# Mutations in a minibinder against methylated-DNA--protein-cysteine methyltransferase

The target is a bacterial methylated-DNA--protein-cysteine methyltransferase.

Target sequence: MLFYQKEMTTPLGPMLATADEERLIRLDYGSASEKGELHENHIHSFIDKSPELIEKETKLLQETERQLKEYFNRERYSFSLPYKFYGTSFQKNIWEALVMEVPYGETITYKGLAESAGNRKAVRAVGGAMNKNPFSIVVPCHRVVGQNGKMTGYGGGVDKKVYLLNLETTL

Starting binder sequence: SEREYLKRLTEYNKQQYEELQAQLKELKKSPSKNEREYRRTARRAARYERKYYKVKRAYEKTLQ

All structures are generated by a model, and all effects on binding are predicted from them rather than measured.

## Step 1: E2R and Q23R

With E2R and Q23R, the modelled interface is about as good as that of the starting design. On the binder's first helix, Glu2 forms a salt bridge with target Arg74. Its replacement, Arg2, instead hydrogen bonds to the backbone of target Thr170 and rests against Leu171, which may make up for the lost charge pair. Binder position 23 has no lasting contact in either form, and binder Lys51 loses its packing against target Pro103. The starting design remains the baseline.

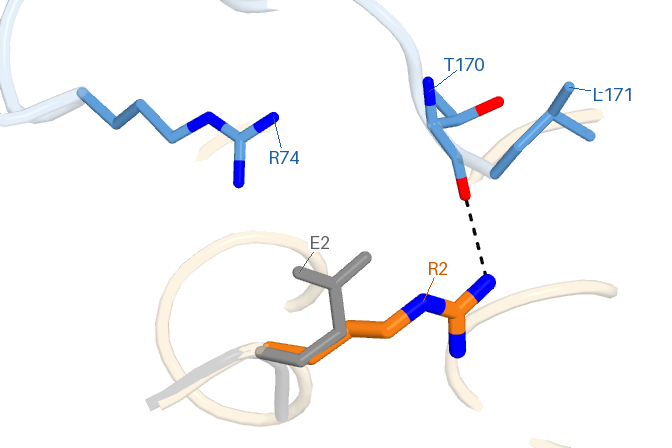
E2R near target Arg74, Thr170 and Leu171, with the old side chain in gray, the new one in orange and target residues in blue. Each close-up shows one of several predicted models, with close polar atoms joined by dashes; the description keeps to bonds found in a majority of the models.

## Step 2: R8N and A58L

R8N and A58L are predicted to destabilize the complex severely. In the baseline, binder Arg8 lies against target Tyr77, while Ala58, on the binder's second helix, has no steady partner. Asparagine may be too short to cover the aromatic ring, and leucine adds bulk, but the variant cannot be placed reliably and either mutation could be responsible. Neither is kept.

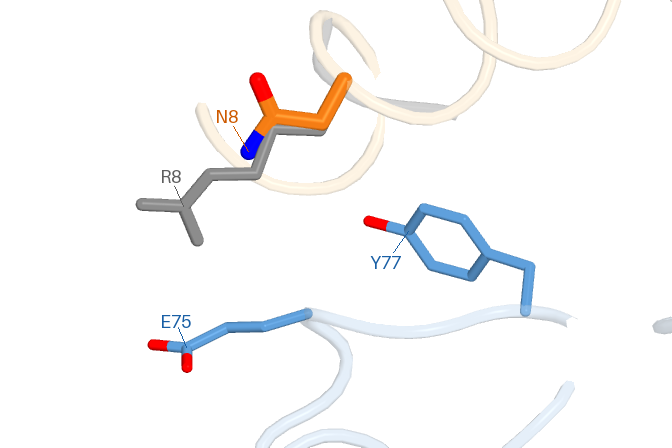
R8N overlaid on the baseline pose, with target Glu75 and Tyr77.

## Step 3: E2I and R8K

The predicted effect of E2I with R8K is strongly negative. Isoleucine cannot reproduce the salt bridge from binder Glu2 to target Arg74. Lysine keeps the charge of binder Arg8 but lacks its flat guanidinium group, which may suit the surface around target Tyr77. No dependable bound arrangement emerges to separate these explanations, and the baseline stands.

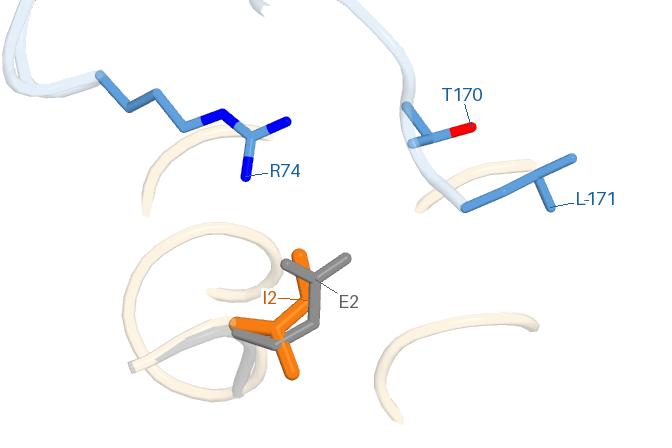
E2I superimposed on the baseline pose, beside target Arg74, Thr170 and Leu171.

## Step 4: R8H and V55N

After R8H and V55N, the modelled interface deteriorates sharply. Histidine has less reach than binder Arg8, which leans on target Tyr77. Asparagine puts a polar amide where binder Val55 only grazes target Thr170. Either change might loosen the packing, but the new contacts are unknown because the binder's position becomes uncertain. Both mutations are dropped.

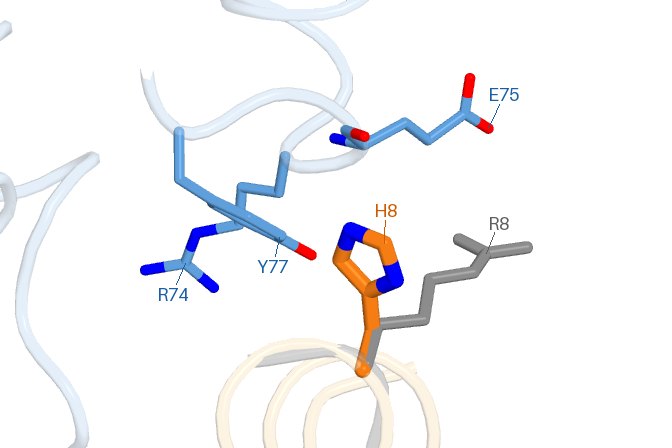
R8H mapped onto the baseline pose, with target Arg74, Glu75 and Tyr77.

## Step 5: Y5R and R44M

Y5R and R44M make the modelled interaction much weaker. Binder Tyr5 nestles among target Arg74, Tyr77 and Tyr104, hydrogen bonding to Tyr104 and the Thr169 backbone, while binder Arg44 touches target Met100. Replacing the ring with a positive charge near target Arg74 may be costly in this particular sequence. Without a reliable structure of the variant, neither mutation can be singled out. The baseline is unchanged.

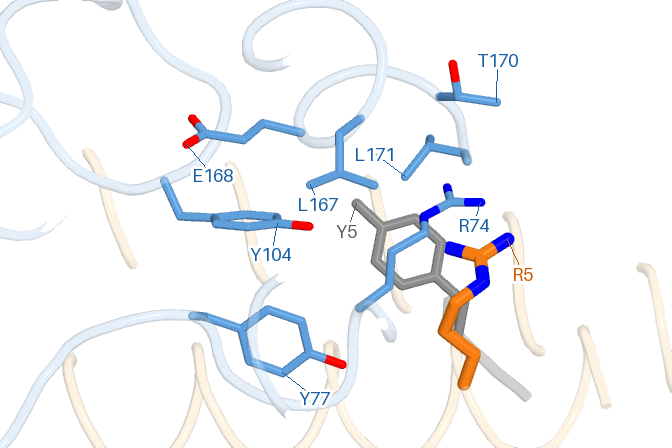
Y5R among target Arg74, Tyr77, Tyr104, Leu167, Glu168, Thr170 and Leu171.

## Step 6: R8W and Y48N

Combining R8W with Y48N has a large negative predicted effect. The pair alters packing on both helices, that of binder Arg8 with target Tyr77 and that of binder Tyr48 with target Pro103. Rigid tryptophan may fit poorly in place of a flexible chain, and asparagine offers proline no aromatic face. The variant has no well-defined placement that could test these ideas, and it is discarded.

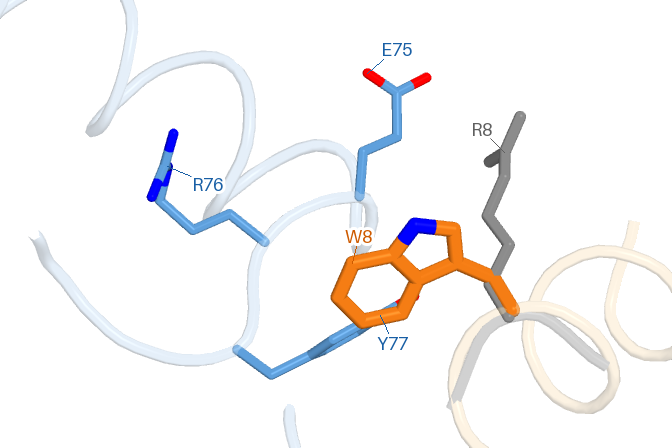
R8W overlaid on the baseline pose, near target Glu75, Arg76 and Tyr77.

## Step 7: R44M and R47H

With R44M and R47H, the modelled interface improves. Where binder Arg44 touched target Met100, Met44 lies against target Glu101 and Pro103, and its flexible nonpolar chain plausibly suits the proline ring. Binder His47 retains the packing of Arg47 against target Pro103 and Glu106 but gives up the salt bridge to Glu106.

Nearby, target Glu101 gains packing from binder Arg40 and a salt bridge from binder Arg43, while binder Lys51 loses contact with target Pro103 and the Tyr104 backbone. The gain cannot be divided between the two mutations, and both enter the baseline.

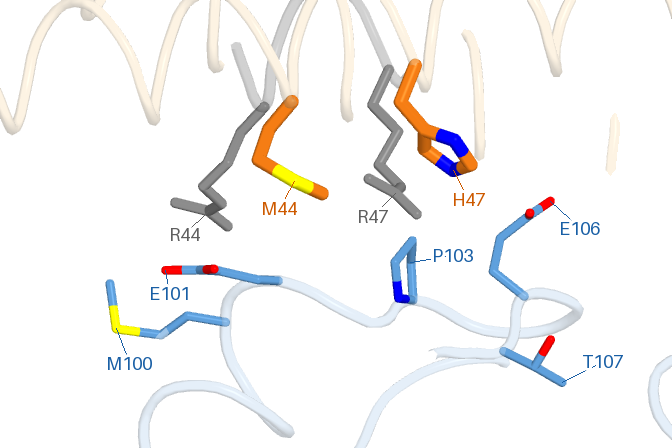
R47H and R44M with target Met100, Glu101, Pro103, Glu106 and Thr107.

## Step 8: R8N and K51L

R8N together with K51L leaves the modelled interaction far weaker than in the new baseline. Binder Arg8 packs against target Glu75 and Tyr77, whereas Asn8 scarcely reaches Tyr77. Binder Leu51 trades the lysine's salt bridge to target Glu106 for packing against Pro103 and Glu106, and the whole binder shifts. The shortened side chain at position 8 is a plausible cause, though it is not tested alone. The pair is not kept.

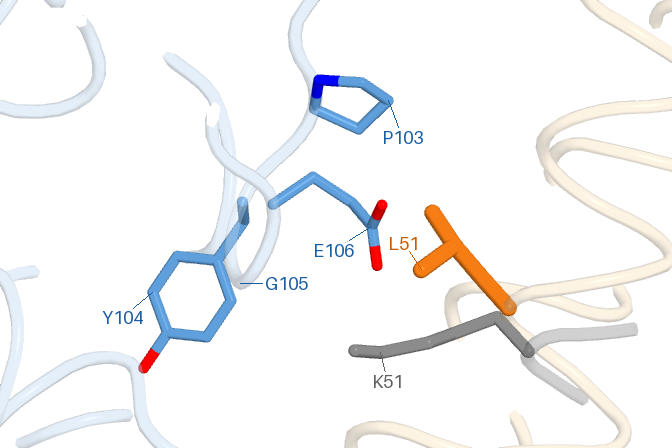
K51L beside target Pro103, Tyr104, Gly105 and Glu106.

## Step 9: E2R and A58L

E2R and A58L are predicted to destabilize the complex greatly. The salt bridge from binder Glu2 to target Arg74 is removed, and no trustworthy placement is found. Because E2R is tolerated in step 1, suspicion falls on leucine at binder position 58, although the background differs and Ala58 has no steady contact that explains the loss. A58L may therefore also have contributed in step 2. The baseline stays as it is.

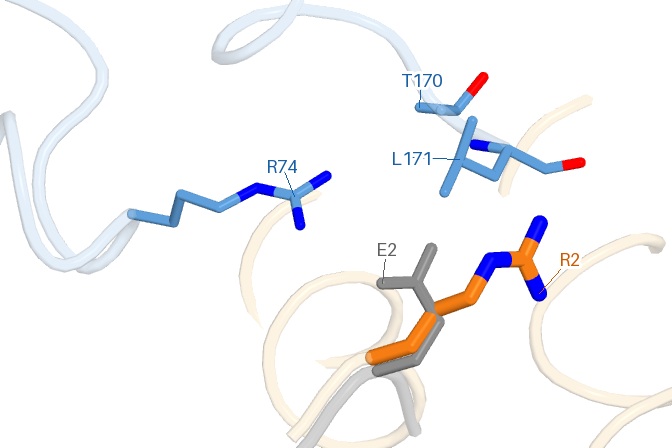
E2R superimposed on the baseline pose, with target Arg74, Thr170 and Leu171.

## Step 10: H47K and K51L

For H47K with K51L, the predicted effect is positive. Binder His47 rested on target Pro103 and Glu106, whereas Lys47 stays against Glu106 and hydrogen bonds to the Glu101 backbone. Binder Leu51 again exchanges a salt bridge for packing against target Pro103 and Glu106, but here binder Arg50 takes over the pairing with Glu106. The helix appears to gain nonpolar contact while still satisfying that negative charge.

Binder Met44 also reaches target Met100, and binder Arg8 moves from target Tyr77 to a hydrogen bond with the Arg74 backbone. Both mutations are carried forward.

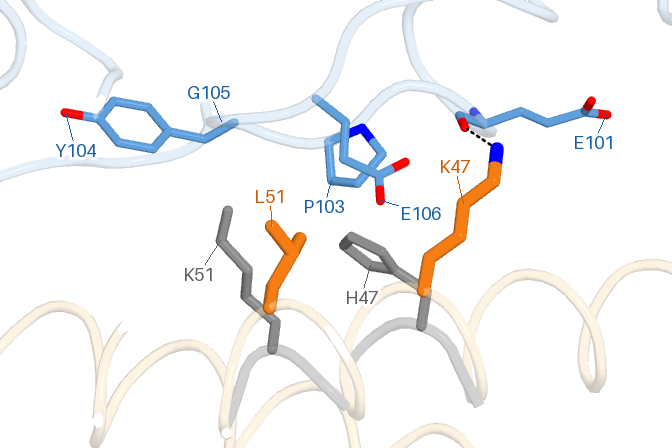
K51L and H47K with target Glu101, Pro103, Tyr104, Gly105 and Glu106.

## Step 11: E2R and Y5R

E2R and Y5R leave the predicted strength of the interaction essentially unchanged. Binder position 2 swaps its salt bridge to target Arg74 for a hydrogen bond to the Leu171 backbone. Binder Arg5 loses the tyrosine's contacts with target Tyr77, Tyr104 and Thr169, sits against Arg74 despite their like charges, and hydrogen bonds to the Thr170 backbone.

Neighbouring changes may compensate. Binder Arg8 returns from the target Arg74 backbone to Glu75 and Tyr77, and binder Leu6 moves from target Thr170 to Leu171, although binder Val55 loses touch with Thr170. Y5R is thus tolerated in this context, unlike that of step 5, but the baseline is retained.

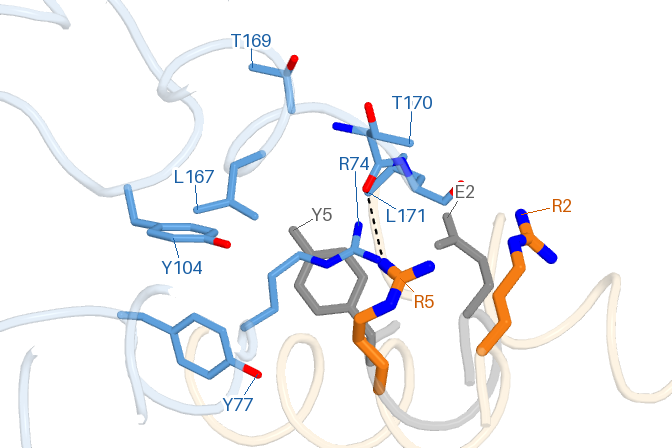
Y5R and E2R among target Arg74, Tyr77, Tyr104, Leu167, Thr169, Thr170 and Leu171.

## Step 12: R8M and L9V

Under R8M and L9V, the modelled interface deteriorates severely. A methionine side chain cannot donate the hydrogen bond that binder Arg8 makes to the target Arg74 backbone. Valine is shorter than binder Leu9, which spans target Tyr77 and Tyr104, and is also less suited to a helix. Both changes could matter, but the variant's binding geometry is unresolved. Neither is adopted.

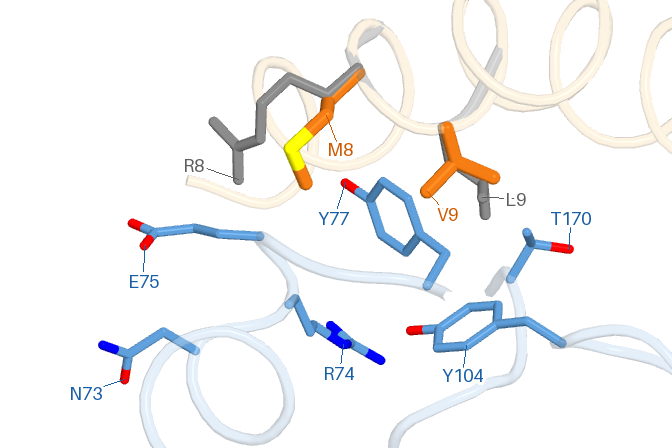
R8M and L9V overlaid on the baseline pose, with target Asn73, Arg74, Glu75, Tyr77, Tyr104 and Thr170.

## Step 13: R43Q and R50E

With R43Q and R50E, the modelled interaction gets much weaker. Binder Arg43 only brushes target Glu101 in this baseline, while binder Arg50 forms the salt bridge to target Glu106. The mutations remove positive charge and introduce a carboxylate opposite an acidic patch. Repulsion is a reasonable inference, although the variant cannot be positioned with confidence. The baseline keeps both arginines.

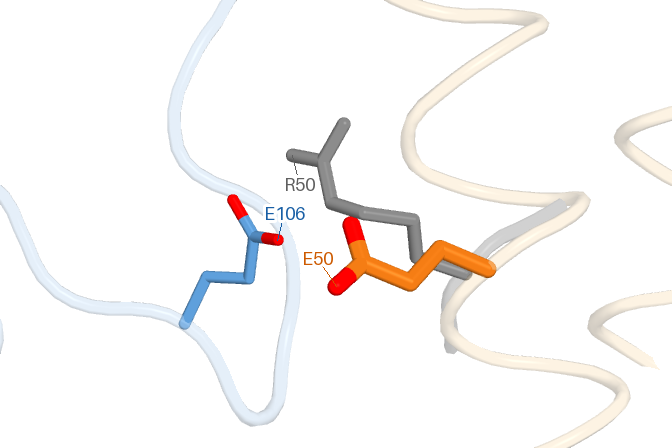
R50E mapped onto the baseline pose, with target Glu106.

## Step 14: R8M and L51D

The predicted effect of R8M with L51D is strongly negative. The binder adopts a different pose, in which Met8 lies against target Glu22 and the former hydrogen bond to the target Arg74 backbone is gone. Binder Asp51 finds no lasting partner, whereas leucine covered target Pro103 and Glu106. A short acidic side chain is probably a poor match for a proline next to a glutamate, though R8M may share the blame. The variant is set aside.

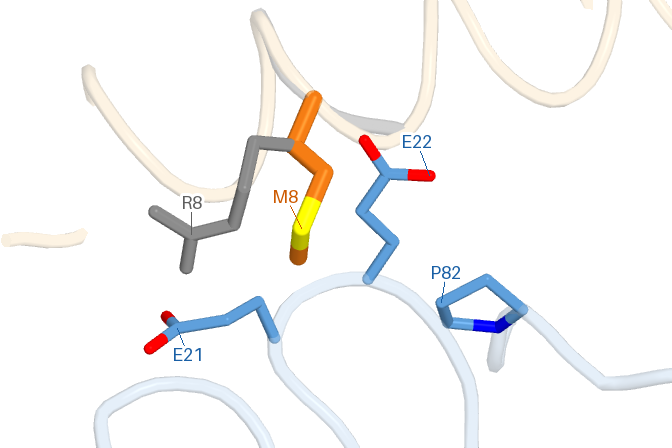
R8M with target Glu21, Glu22 and Pro82, with the earlier binder laid onto the new pose.

## Step 15: Y12M and L51M

Y12M and L51M are predicted to destabilize the complex by a wide margin. Binder Tyr12 packs against target Tyr77 and hydrogen bonds to Ser78, and methionine supplies neither its ring nor its hydroxyl. At binder position 51, methionine remains nonpolar but may fit target Pro103 and Glu106 differently from leucine. No reliable structure distinguishes these effects, and the baseline holds.

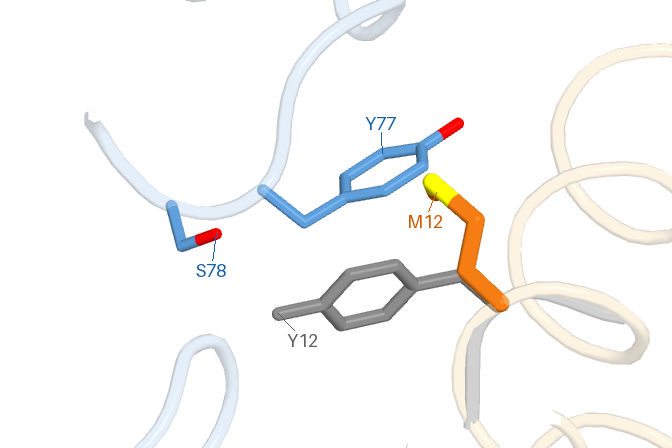
Y12M superimposed on the baseline pose, beside target Tyr77 and Ser78.

## Step 16: E2K and R8N

E2K with R8N makes the modelled interaction far weaker. Both original binder residues engage target Arg74, Glu2 through a salt bridge and Arg8 through its backbone. Lysine reverses the charge of the first, and asparagine may be too short to replace the second. The variant's own contacts remain uncertain, and neither mutation is retained.

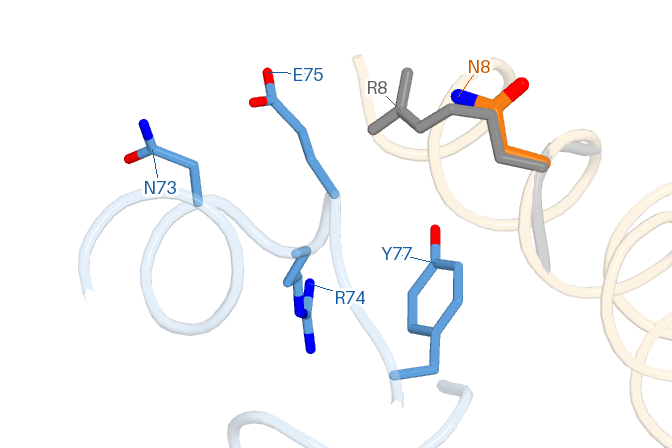
R8N overlaid on the baseline pose, with target Asn73, Arg74, Glu75 and Tyr77.

## Step 17: E2R and N13Y

E2R and N13Y are predicted to stabilize the complex. Binder Arg2 gives up the glutamate's salt bridge to target Arg74, packing against Leu171 and hydrogen bonding to its backbone. Binder Asn13 had no steady contact, but the longer Tyr13 hydrogen bonds to the target Tyr104 backbone. Binder Arg8 leaves the target Arg74 backbone to form a salt bridge with Glu75 and lie against Tyr77, while binder Leu6 loses contact with target Thr170.

Since earlier pairs containing E2R bring no gain, N13Y is the likelier contributor, but it is not tested alone. Both mutations join the baseline.

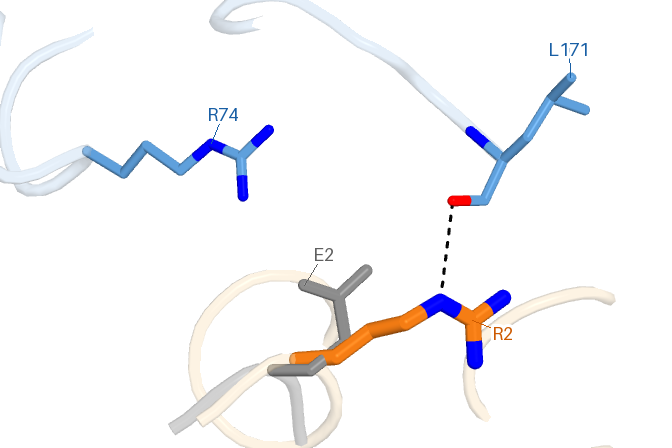
E2R with target Arg74 and Leu171.

## The final design

The best design is that of step 17, which carries E2R, N13Y, R44M, R47K and K51L relative to the start. Its modelled interaction is much stronger than that of the starting design, and its interface is predicted with confidence.

Final binder sequence: SRREYLKRLTEYYKQQYEELQAQLKELKKSPSKNEREYRRTARMAAKYERLYYKVKRAYEKTLQ

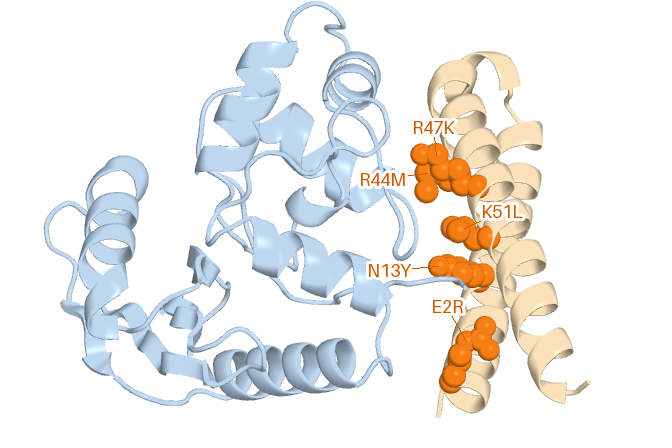
The final complex, with the target in pale blue, the binder in pale orange and side chains that differ from the start as orange spheres.

## What the predictions favor

On the binder's first helix, the predictions favor aromatic and nonpolar side chains around target Tyr77 and Tyr104, supplied by binder Tyr5, Leu9 and Tyr12. Tyrosine also provides hydrogen bonds, from binder Tyr5 and Tyr13 to target Tyr104 and from binder Tyr12 to target Ser78. Arginine appears preferred at binder position 8, where it can reach target Arg74, Glu75 or Tyr77. Every variant replacing it fares far worse, though each carries a second mutation. Binder position 2 accepts glutamate or arginine, and position 5 tolerates arginine in one context.

On the second helix, the favored pattern is nonpolar packing around target Pro103, from binder Met44, Tyr48 and Leu51, bordered by long, positively charged side chains. Binder Arg40 pairs with target Glu101, binder Lys47 bonds to that residue's backbone, and binder Arg50 pairs with target Glu106.

The paired mutations argue against acidic residues at binder positions 50 and 51, against shortening Leu9, and against removing the rings of Tyr12 or Tyr48. They also disfavor leucine at binder position 58, where the small alanine ends up resting against target Leu171.